The target is a bacterial AlpA family transcriptional regulator.

Target sequence: MTDTFLRLPKVKQRTGFGRSQIYLLIKQGKFPKQIHIGPNSVAWLDSEVSEWMKERIRLSRNNDTLGQG

Starting binder sequence: MSKEEIALRIVKRVLGVDAVKRIKEIDIDDDFFAVFFKNGDLILIEEEGDTYDVDVYLKDSDKAYEYIASEEEVLNQ

Structure prediction before any mutation:
């Protein structure tokens, strides 16, 4: 497996979201959960962030991501 | 004072002492804390100089209730 830990600045750069929005999405179960890599450090898996981004793109382009009514 | 103790004092201030029992997880990343609660509440805390910027997200809302706590207030509990 060839995966990379992304620290928060890279996650913000990749997604375009701020820190608060990322954590809100995690709370809602709508963003990959962080990994504790040290006592004061968290990271995210590159593959999981990339997969999330692909799904968001797909949902946006299908025009039915919000409200089916 | 440890970052965990800082987070606990802020939780007590914004949600009351009983809320401490509901904490599921405290994530610490440099000057940022995320406090996840068993009931789905979330508190985000950011150190900004001599203040803490506190955003409270209740489980049924994606709108933050915002607080600013001074470092002095936290230390003087």
């Amino acid at each position: 497996m060839t995966d990379t830990f992304l620290r928060l600045p890279k996650v913000k750069q990749r997604t375009g979201f701020g820190r608060s929005q990322i954590y809100l999405l995690i709370k809602q179960g709508k963003f990959p959960k962080q990994i504790h890599i040290g006592p004061n450090s968290v990271a995210w898996l590159d593959s999981e962030v990339s997969e999330w981004m692909k799904e968001r793109i797909r949902l946006s382009r299908n025009n039915d991501t919000l409200g089916q009514g | 004072m440890s970052k965990e103790e800082i987070a606990l004092r802020i939780v007590k201030r914004v949600l009351g002492v009983d809320a401490v029992k509901r904490i599921k997880e405290i994530d610490i990343d440099d000057d940022f804390f995320a406090v996840f609660f068993k009931n789905g509440d979330l508190i985000l805390i950011e150190e900004e100089g001599d203040t803490y910027d506190v955003d409270v997200y209740l489980k049924d809302s994606d709108k933050a209730y915002e607080y600013i706590a001074s470092e002095e207030e936290v230390l003087n509990q």

Every structure and outcome here is computed, and none comes from a measurement.

The first mutant has threonine in place of the binder's Lys63, a mutation predicted to be tolerated. Neither side chain makes a lasting contact with the target from this loop, and a new contact elsewhere, binder Glu25 against target His36, makes no evident difference. The starting design remains the parent, the best design so far and the base for the next mutant.

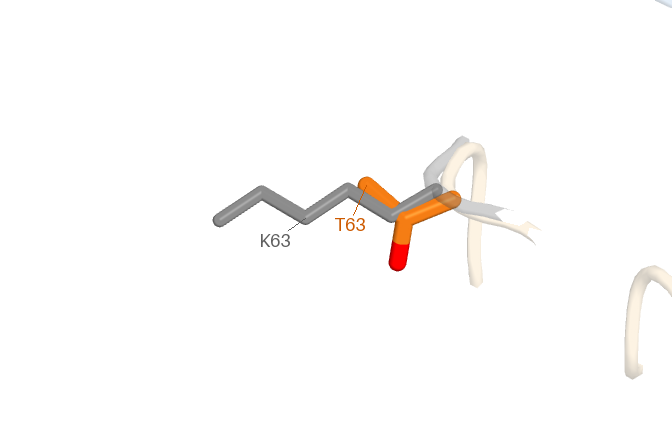
Threonine (orange) in place of Lys63 (gray), with no target residue (blue in the close-ups) near enough to be drawn. Here and below, any dashes link polar atoms that lie close in one sampled model; the text goes by what most predictions agree on, which may be fewer bonds.

Asparagine in place of Asp30, tyrosine in place of Phe32, glutamate in place of Gly40 and tryptophan in place of Lys59 together give a predicted loss. In the parent, Phe32 lies against target Arg19 and Tyr23, while the backbones of Asp30 and Gly40 hydrogen-bond to target Asn40 and Lys27, respectively. The mutant cannot be placed reliably on the target, so which contacts suffer is unknown.

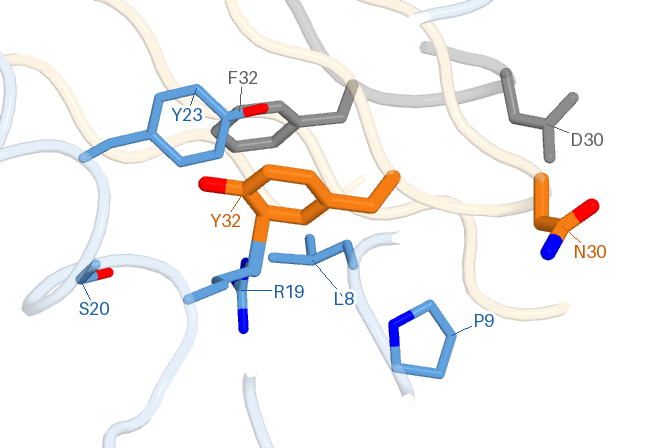
Tyrosine in place of Phe32 and asparagine in place of Asp30, near target Leu8, Arg19 and Tyr23.

With glutamine in place of both Ile26 and Asp29, glutamate in place of Gly40 and tyrosine in place of Ser61, predicted affinity falls. The parent's Asp29 forms a salt bridge with target Arg7 and touches target Val42. Neutral glutamine cannot keep that charge pairing, a plausible cost, although the mutant's position is uncertain and the other mutations may contribute.

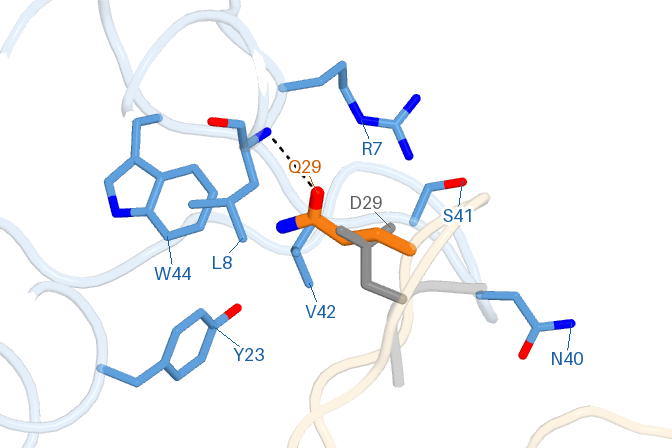
Glutamine in place of Asp29, with target Arg7, Asn40 and Val42.

Alanine in place of Asp27 brings a large predicted gain. The aspartate, on the binder's first strand, rests against target Gln34 and His36 and hydrogen-bonds to both. Alanine keeps only the packing against Gln34, which now hydrogen-bonds to binder Glu25. Stripping water from a carboxylate is costly, and the old bonds may not repay that cost, whereas a methyl group is easily buried. This mutant becomes the parent.

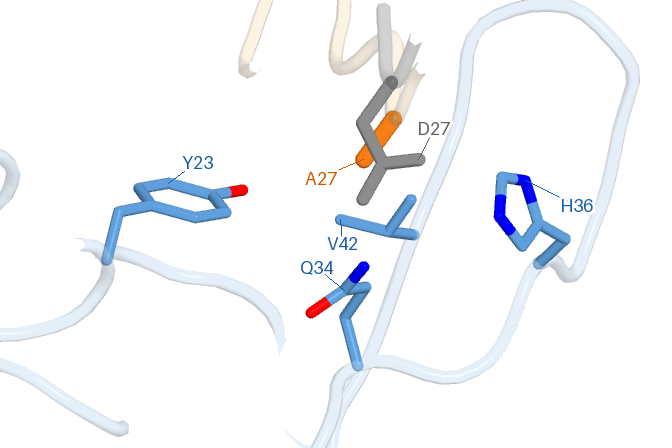
Alanine in place of Asp27, among target Tyr23, Gln34, His36 and Val42.

Threonine in place of Ile68 leaves predicted affinity about level. The position lies on the binder's fifth strand, where neither the nonpolar side chain nor its smaller, polar replacement steadily engages the target. The parent is kept.

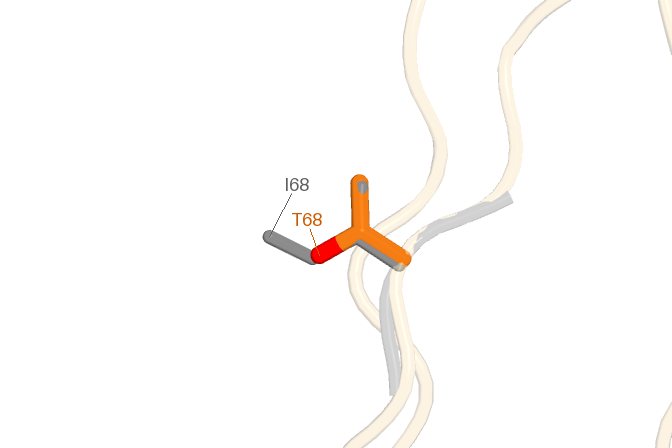
Threonine in place of Ile68, with no target residue close enough to show.

Aspartate in place of Tyr57 is predicted to be damaging. From the fourth strand, both residues touch target Leu24. Aspartate adds a salt bridge to target Lys27, but that lysine loses its backbone hydrogen bond with binder Lys59. A short, charged group probably covers leucine less well than an aromatic ring does, and the new ion pair does not appear to compensate.

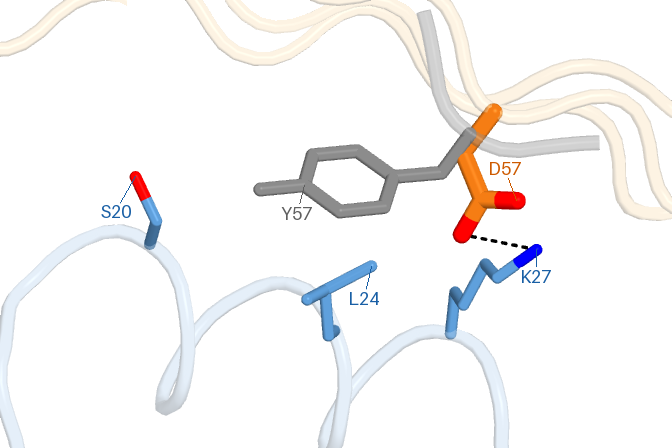
Aspartate in place of Tyr57, beside target Ser20, Leu24 and Lys27.

Histidine in place of Asp29 gives a predicted loss. It trades the contacts with target Arg7 and Val42 for packing against target Leu8, Tyr23 and Trp44 and a hydrogen bond to that tyrosine. Other contacts shift too: binder Asp31 gains a salt bridge to target Arg19, while binder Ile28 loses its backbone bond to target Ser41. The original charge pair and backbone pairing seem worth more than their replacements.

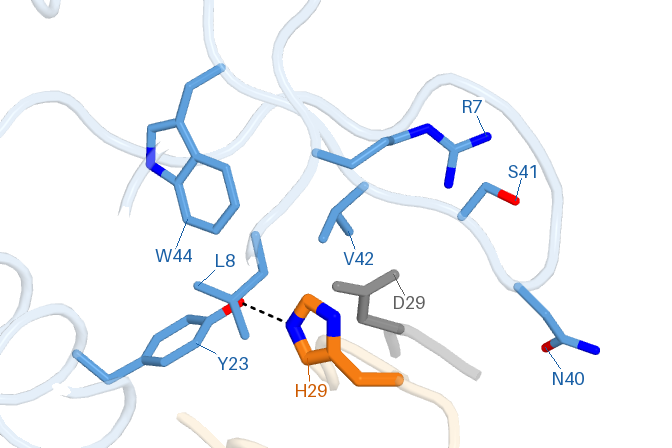
Histidine in place of Asp29, with target Arg7, Leu8, Tyr23 and Trp44.

The next mutant has tryptophan in place of both Asp30 and Ser61, glutamine in place of Phe32 and asparagine in place of Tyr57, and its predicted affinity falls sharply. No dependable complex emerges. Possible causes include removing Asp30's charge, which pairs with target Arg7 in this parent, and losing the rings that cover target Arg19, Tyr23 and Leu24.

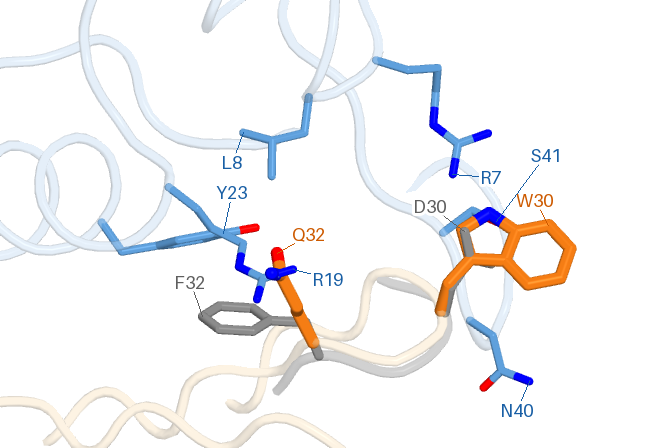
Tryptophan in place of Asp30 and glutamine in place of Phe32, overlaid on the parent's pose near target Arg7, Arg19 and Tyr23.

Combining alanine in place of Asp29, phenylalanine in place of Leu44, asparagine in place of Asp55 and lysine in place of Leu58 is predicted to be severely damaging. Alanine cannot form the salt bridge to target Arg7, and phenylalanine may crowd the spot where Leu44 meets target Ser20 and Tyr23. Both are conjectures, since the mutant's binding geometry is unresolved.

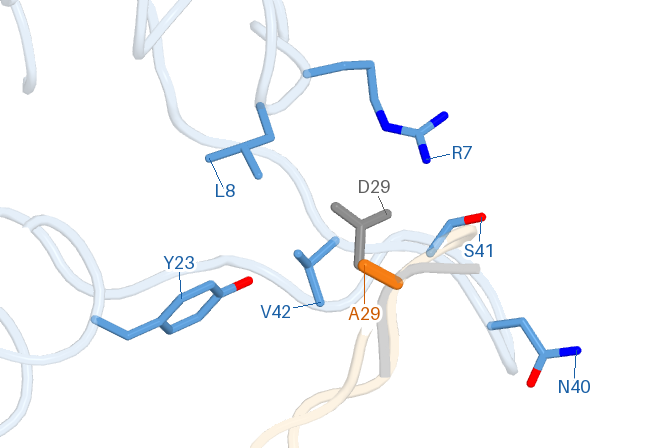
Alanine in place of Asp29, superimposed on the parent's pose beside target Arg7 and Val42.

Glutamate in place of Ile26, tyrosine in place of Asp29, tryptophan in place of Ala34 and histidine in place of Phe36 produce a large predicted loss. On the parent's second strand, Ala34 and Phe36 both contact target Tyr23. Tryptophan may not fit where a methyl group sits, and histidine offers less nonpolar surface than phenylalanine, but the modelled complex is too uncertain to confirm either idea.

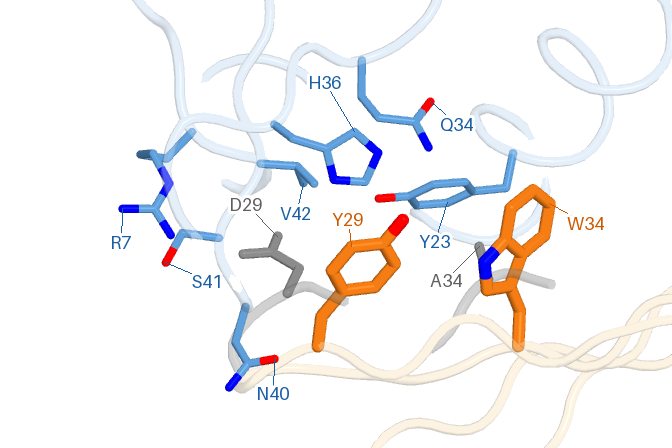
Tyrosine in place of Asp29 and tryptophan in place of Ala34, near target Arg7, Tyr23 and Val42.

With leucine in place of Ala27, predicted affinity falls steeply. Leucine still touches target Gln34 and also reaches target Tyr23, but binder Phe36 loses its contact with Gln34. Since alanine outperforms both charged aspartate and nonpolar leucine, small size looks like the requirement here. A bigger side chain may disturb the packing of its neighbours.

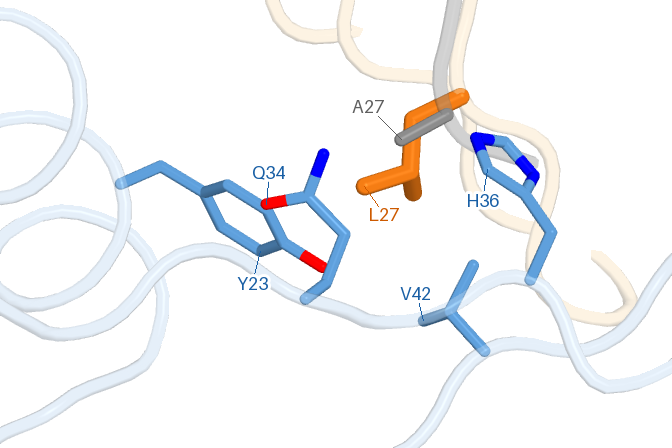
Leucine in place of Ala27, among target Tyr23, Gln34, His36 and Val42.

A mutant with leucine in place of Lys3, glutamate in place of Phe32, tyrosine in place of Phe36 and phenylalanine in place of Asp62 shows a heavy predicted loss. The parent's Phe36 nestles among target Tyr23, Ile26, Lys27 and Gln34, where an added hydroxyl may fit poorly. Glutamate also removes the ring facing target Arg19 and Tyr23. Without a trustworthy placement, these effects cannot be weighed.

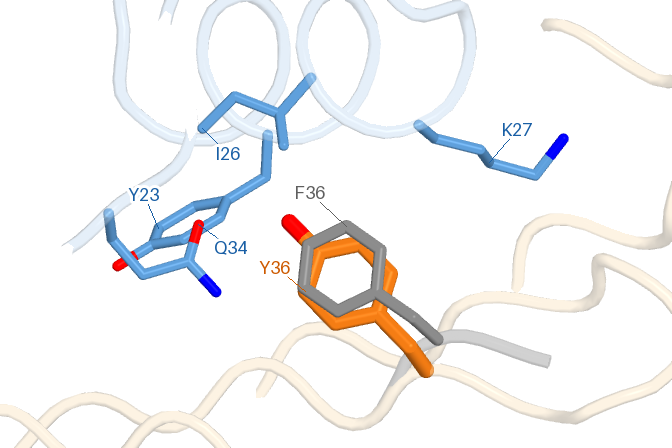
Tyrosine in place of Phe36, with target Tyr23, Ile26, Lys27 and Gln34.

Lysine in place of Leu42 is predicted to be highly damaging. From the third strand, the leucine lies against target Tyr23, Leu24 and Lys27, and this mutation alone leaves the binder with no well-defined position on the target. The likely problem is a positive charge pushed into a nonpolar patch beside another lysine.

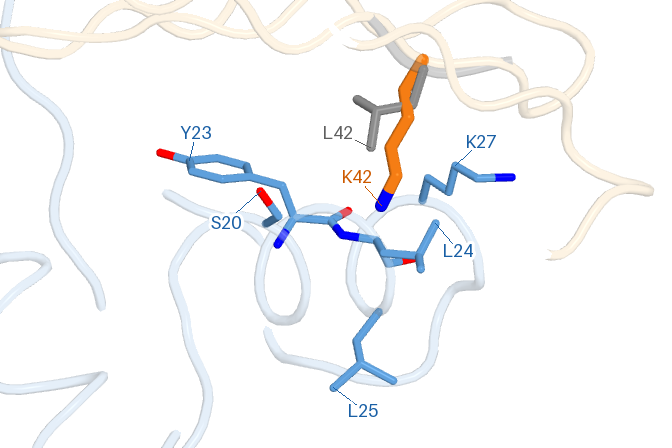
Lysine in place of Leu42, laid onto the parent's pose by target Tyr23, Leu24 and Lys27.

Glycine in place of Asp41 is predicted to be neutral. Although next to binder Leu42, this position only grazes target Lys27 with either residue, a reminder that neighbours along a strand point in opposite directions. Target Lys27 gains contact with binder Tyr57 and loses its backbone bond with binder Lys59. The mutation is not carried forward.

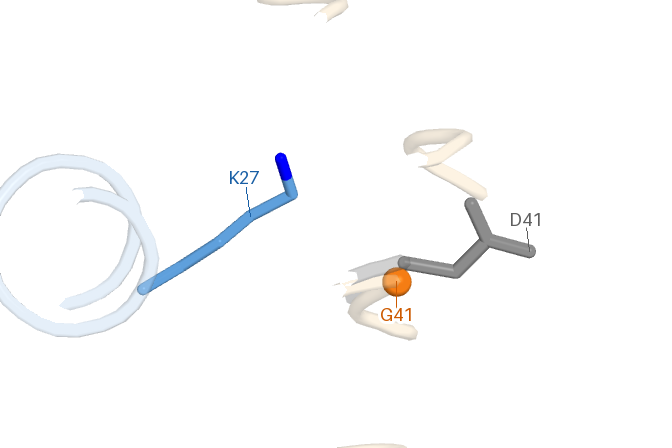
Glycine in place of Asp41, near target Lys27.

Histidine in place of Asp29, tryptophan in place of Phe32, glutamate in place of Leu42 and valine in place of Ser61 give a large predicted loss. The histidine is already unfavorable alone, and glutamate again puts a charge where leucine meets target Tyr23 and Leu24. Both are suspects, though no reliable arrangement is available to inspect.

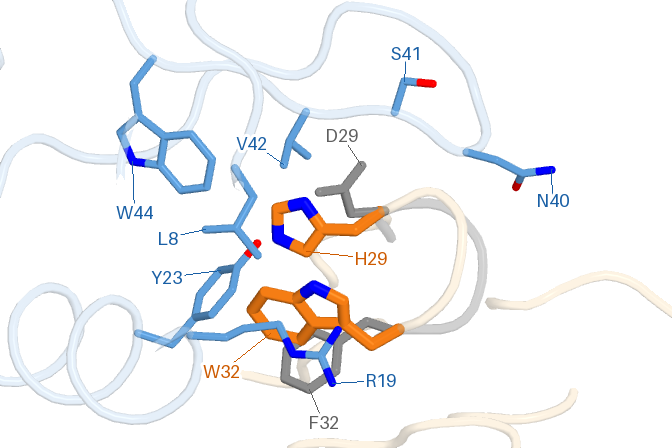
Histidine in place of Asp29 and tryptophan in place of Phe32, overlaid on the parent's pose with target Arg19, Tyr23 and Val42.

When the binder carries glutamate in place of Ile28, tryptophan in place of Asp29, aspartate in place of Ser61 and valine in place of Asp62, predicted affinity falls greatly. In the parent, Ile28 touches target Asn40 and pairs with the backbone of target Ser41, next to Asp29's salt bridge, while Ser61 and Asp62 only skim the target. The first-strand mutations therefore seem the likelier cause, but the mutant's contacts cannot be assigned.

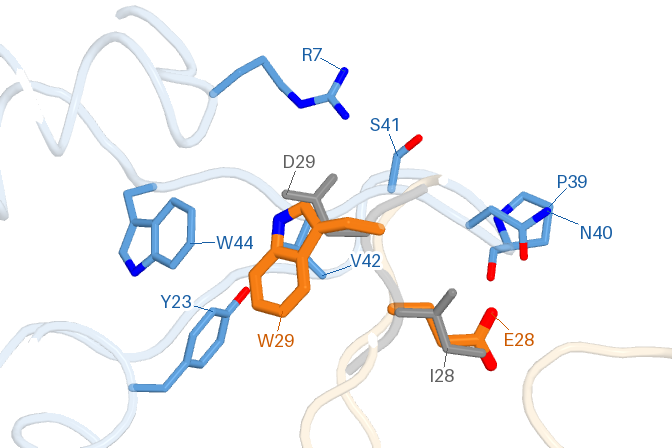
Tryptophan in place of Asp29 and glutamate in place of Ile28, set on the parent's pose near target Arg7, Asn40 and Ser41.

Alanine in place of Phe33, asparagine in place of Asp53, tryptophan in place of Tyr57 and proline in place of Ala64 are together predicted to be advantageous. Only position 57 steadily contacts the target, at Leu24, both before and after. The broader indole ring may cover that leucine better, consistent with aspartate's poor showing, but no mutant isolates its contribution. This design becomes the parent, with all four mutations.

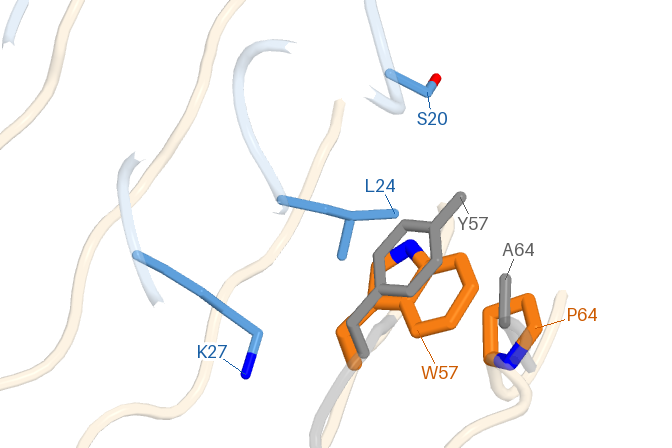
Tryptophan in place of Tyr57 and proline in place of Ala64, with target Ser20, Leu24 and Lys27.

Isoleucine in place of Phe32 causes a large predicted loss. It keeps contact with target Arg19 but no longer reaches target Tyr23, and target Asn40 loses both its packing with binder Lys3 and its backbone bond to binder Asp30. Being nonpolar is apparently insufficient here, and the reach and flat face of the ring probably matter.

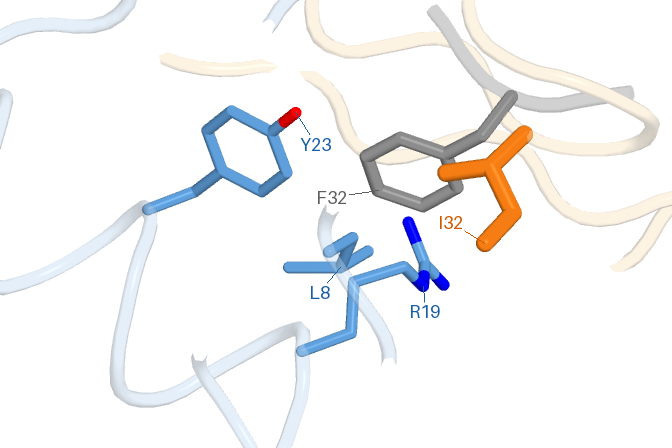
Isoleucine in place of Phe32, beside target Leu8, Arg19 and Tyr23.

The best design overall carries Ala27, Ala33, Asn53, Trp57 and Pro64, and represents a large predicted gain over the start, with a confidently modelled interface.

Final binder sequence: MSKEEIALRIVKRVLGVDAVKRIKEIAIDDDFAAVFFKNGDLILIEEEGDTYNVDVWLKDSDKPYEYIASEEEVLNQ

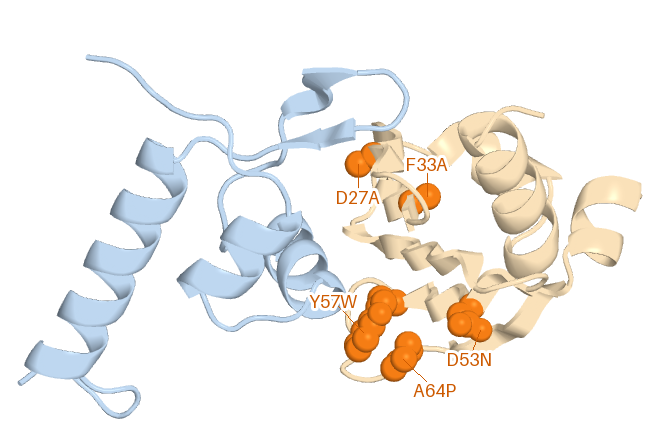
The final complex, with the target pale blue, the binder pale orange and side chains that differ from the start as orange spheres.

Against this target, the predictions favor a binder sheet that fits closely around target Tyr23 and its helical neighbours. On the binder, that means a ring at 32 spanning target Arg19 and Tyr23, nonpolar leucine at 42, and an aromatic residue at 57, possibly best as tryptophan, over target Leu24. Position 27 does best as a small alanine beside target Gln34. Binder Ala34, Phe36 and Leu44 complete this surface, although none is varied alone.

Around that patch, the predictions favor keeping binder Asp29 paired with target Arg7, along with the backbone bonds from binder Ile28 and Asp30 to target Ser41 and Asn40. Salt bridges from binder Glu25 to target Lys33 and from binder Glu46 to target Arg19 persist but are untested. Binder positions 41, 63 and 68 tolerate the mutations tried. The changes to avoid are extra bulk at 27, charge at 42, a short acid at 57, and loss of the acid at 29 or the ring at 32, even when the replacement appears to add contacts.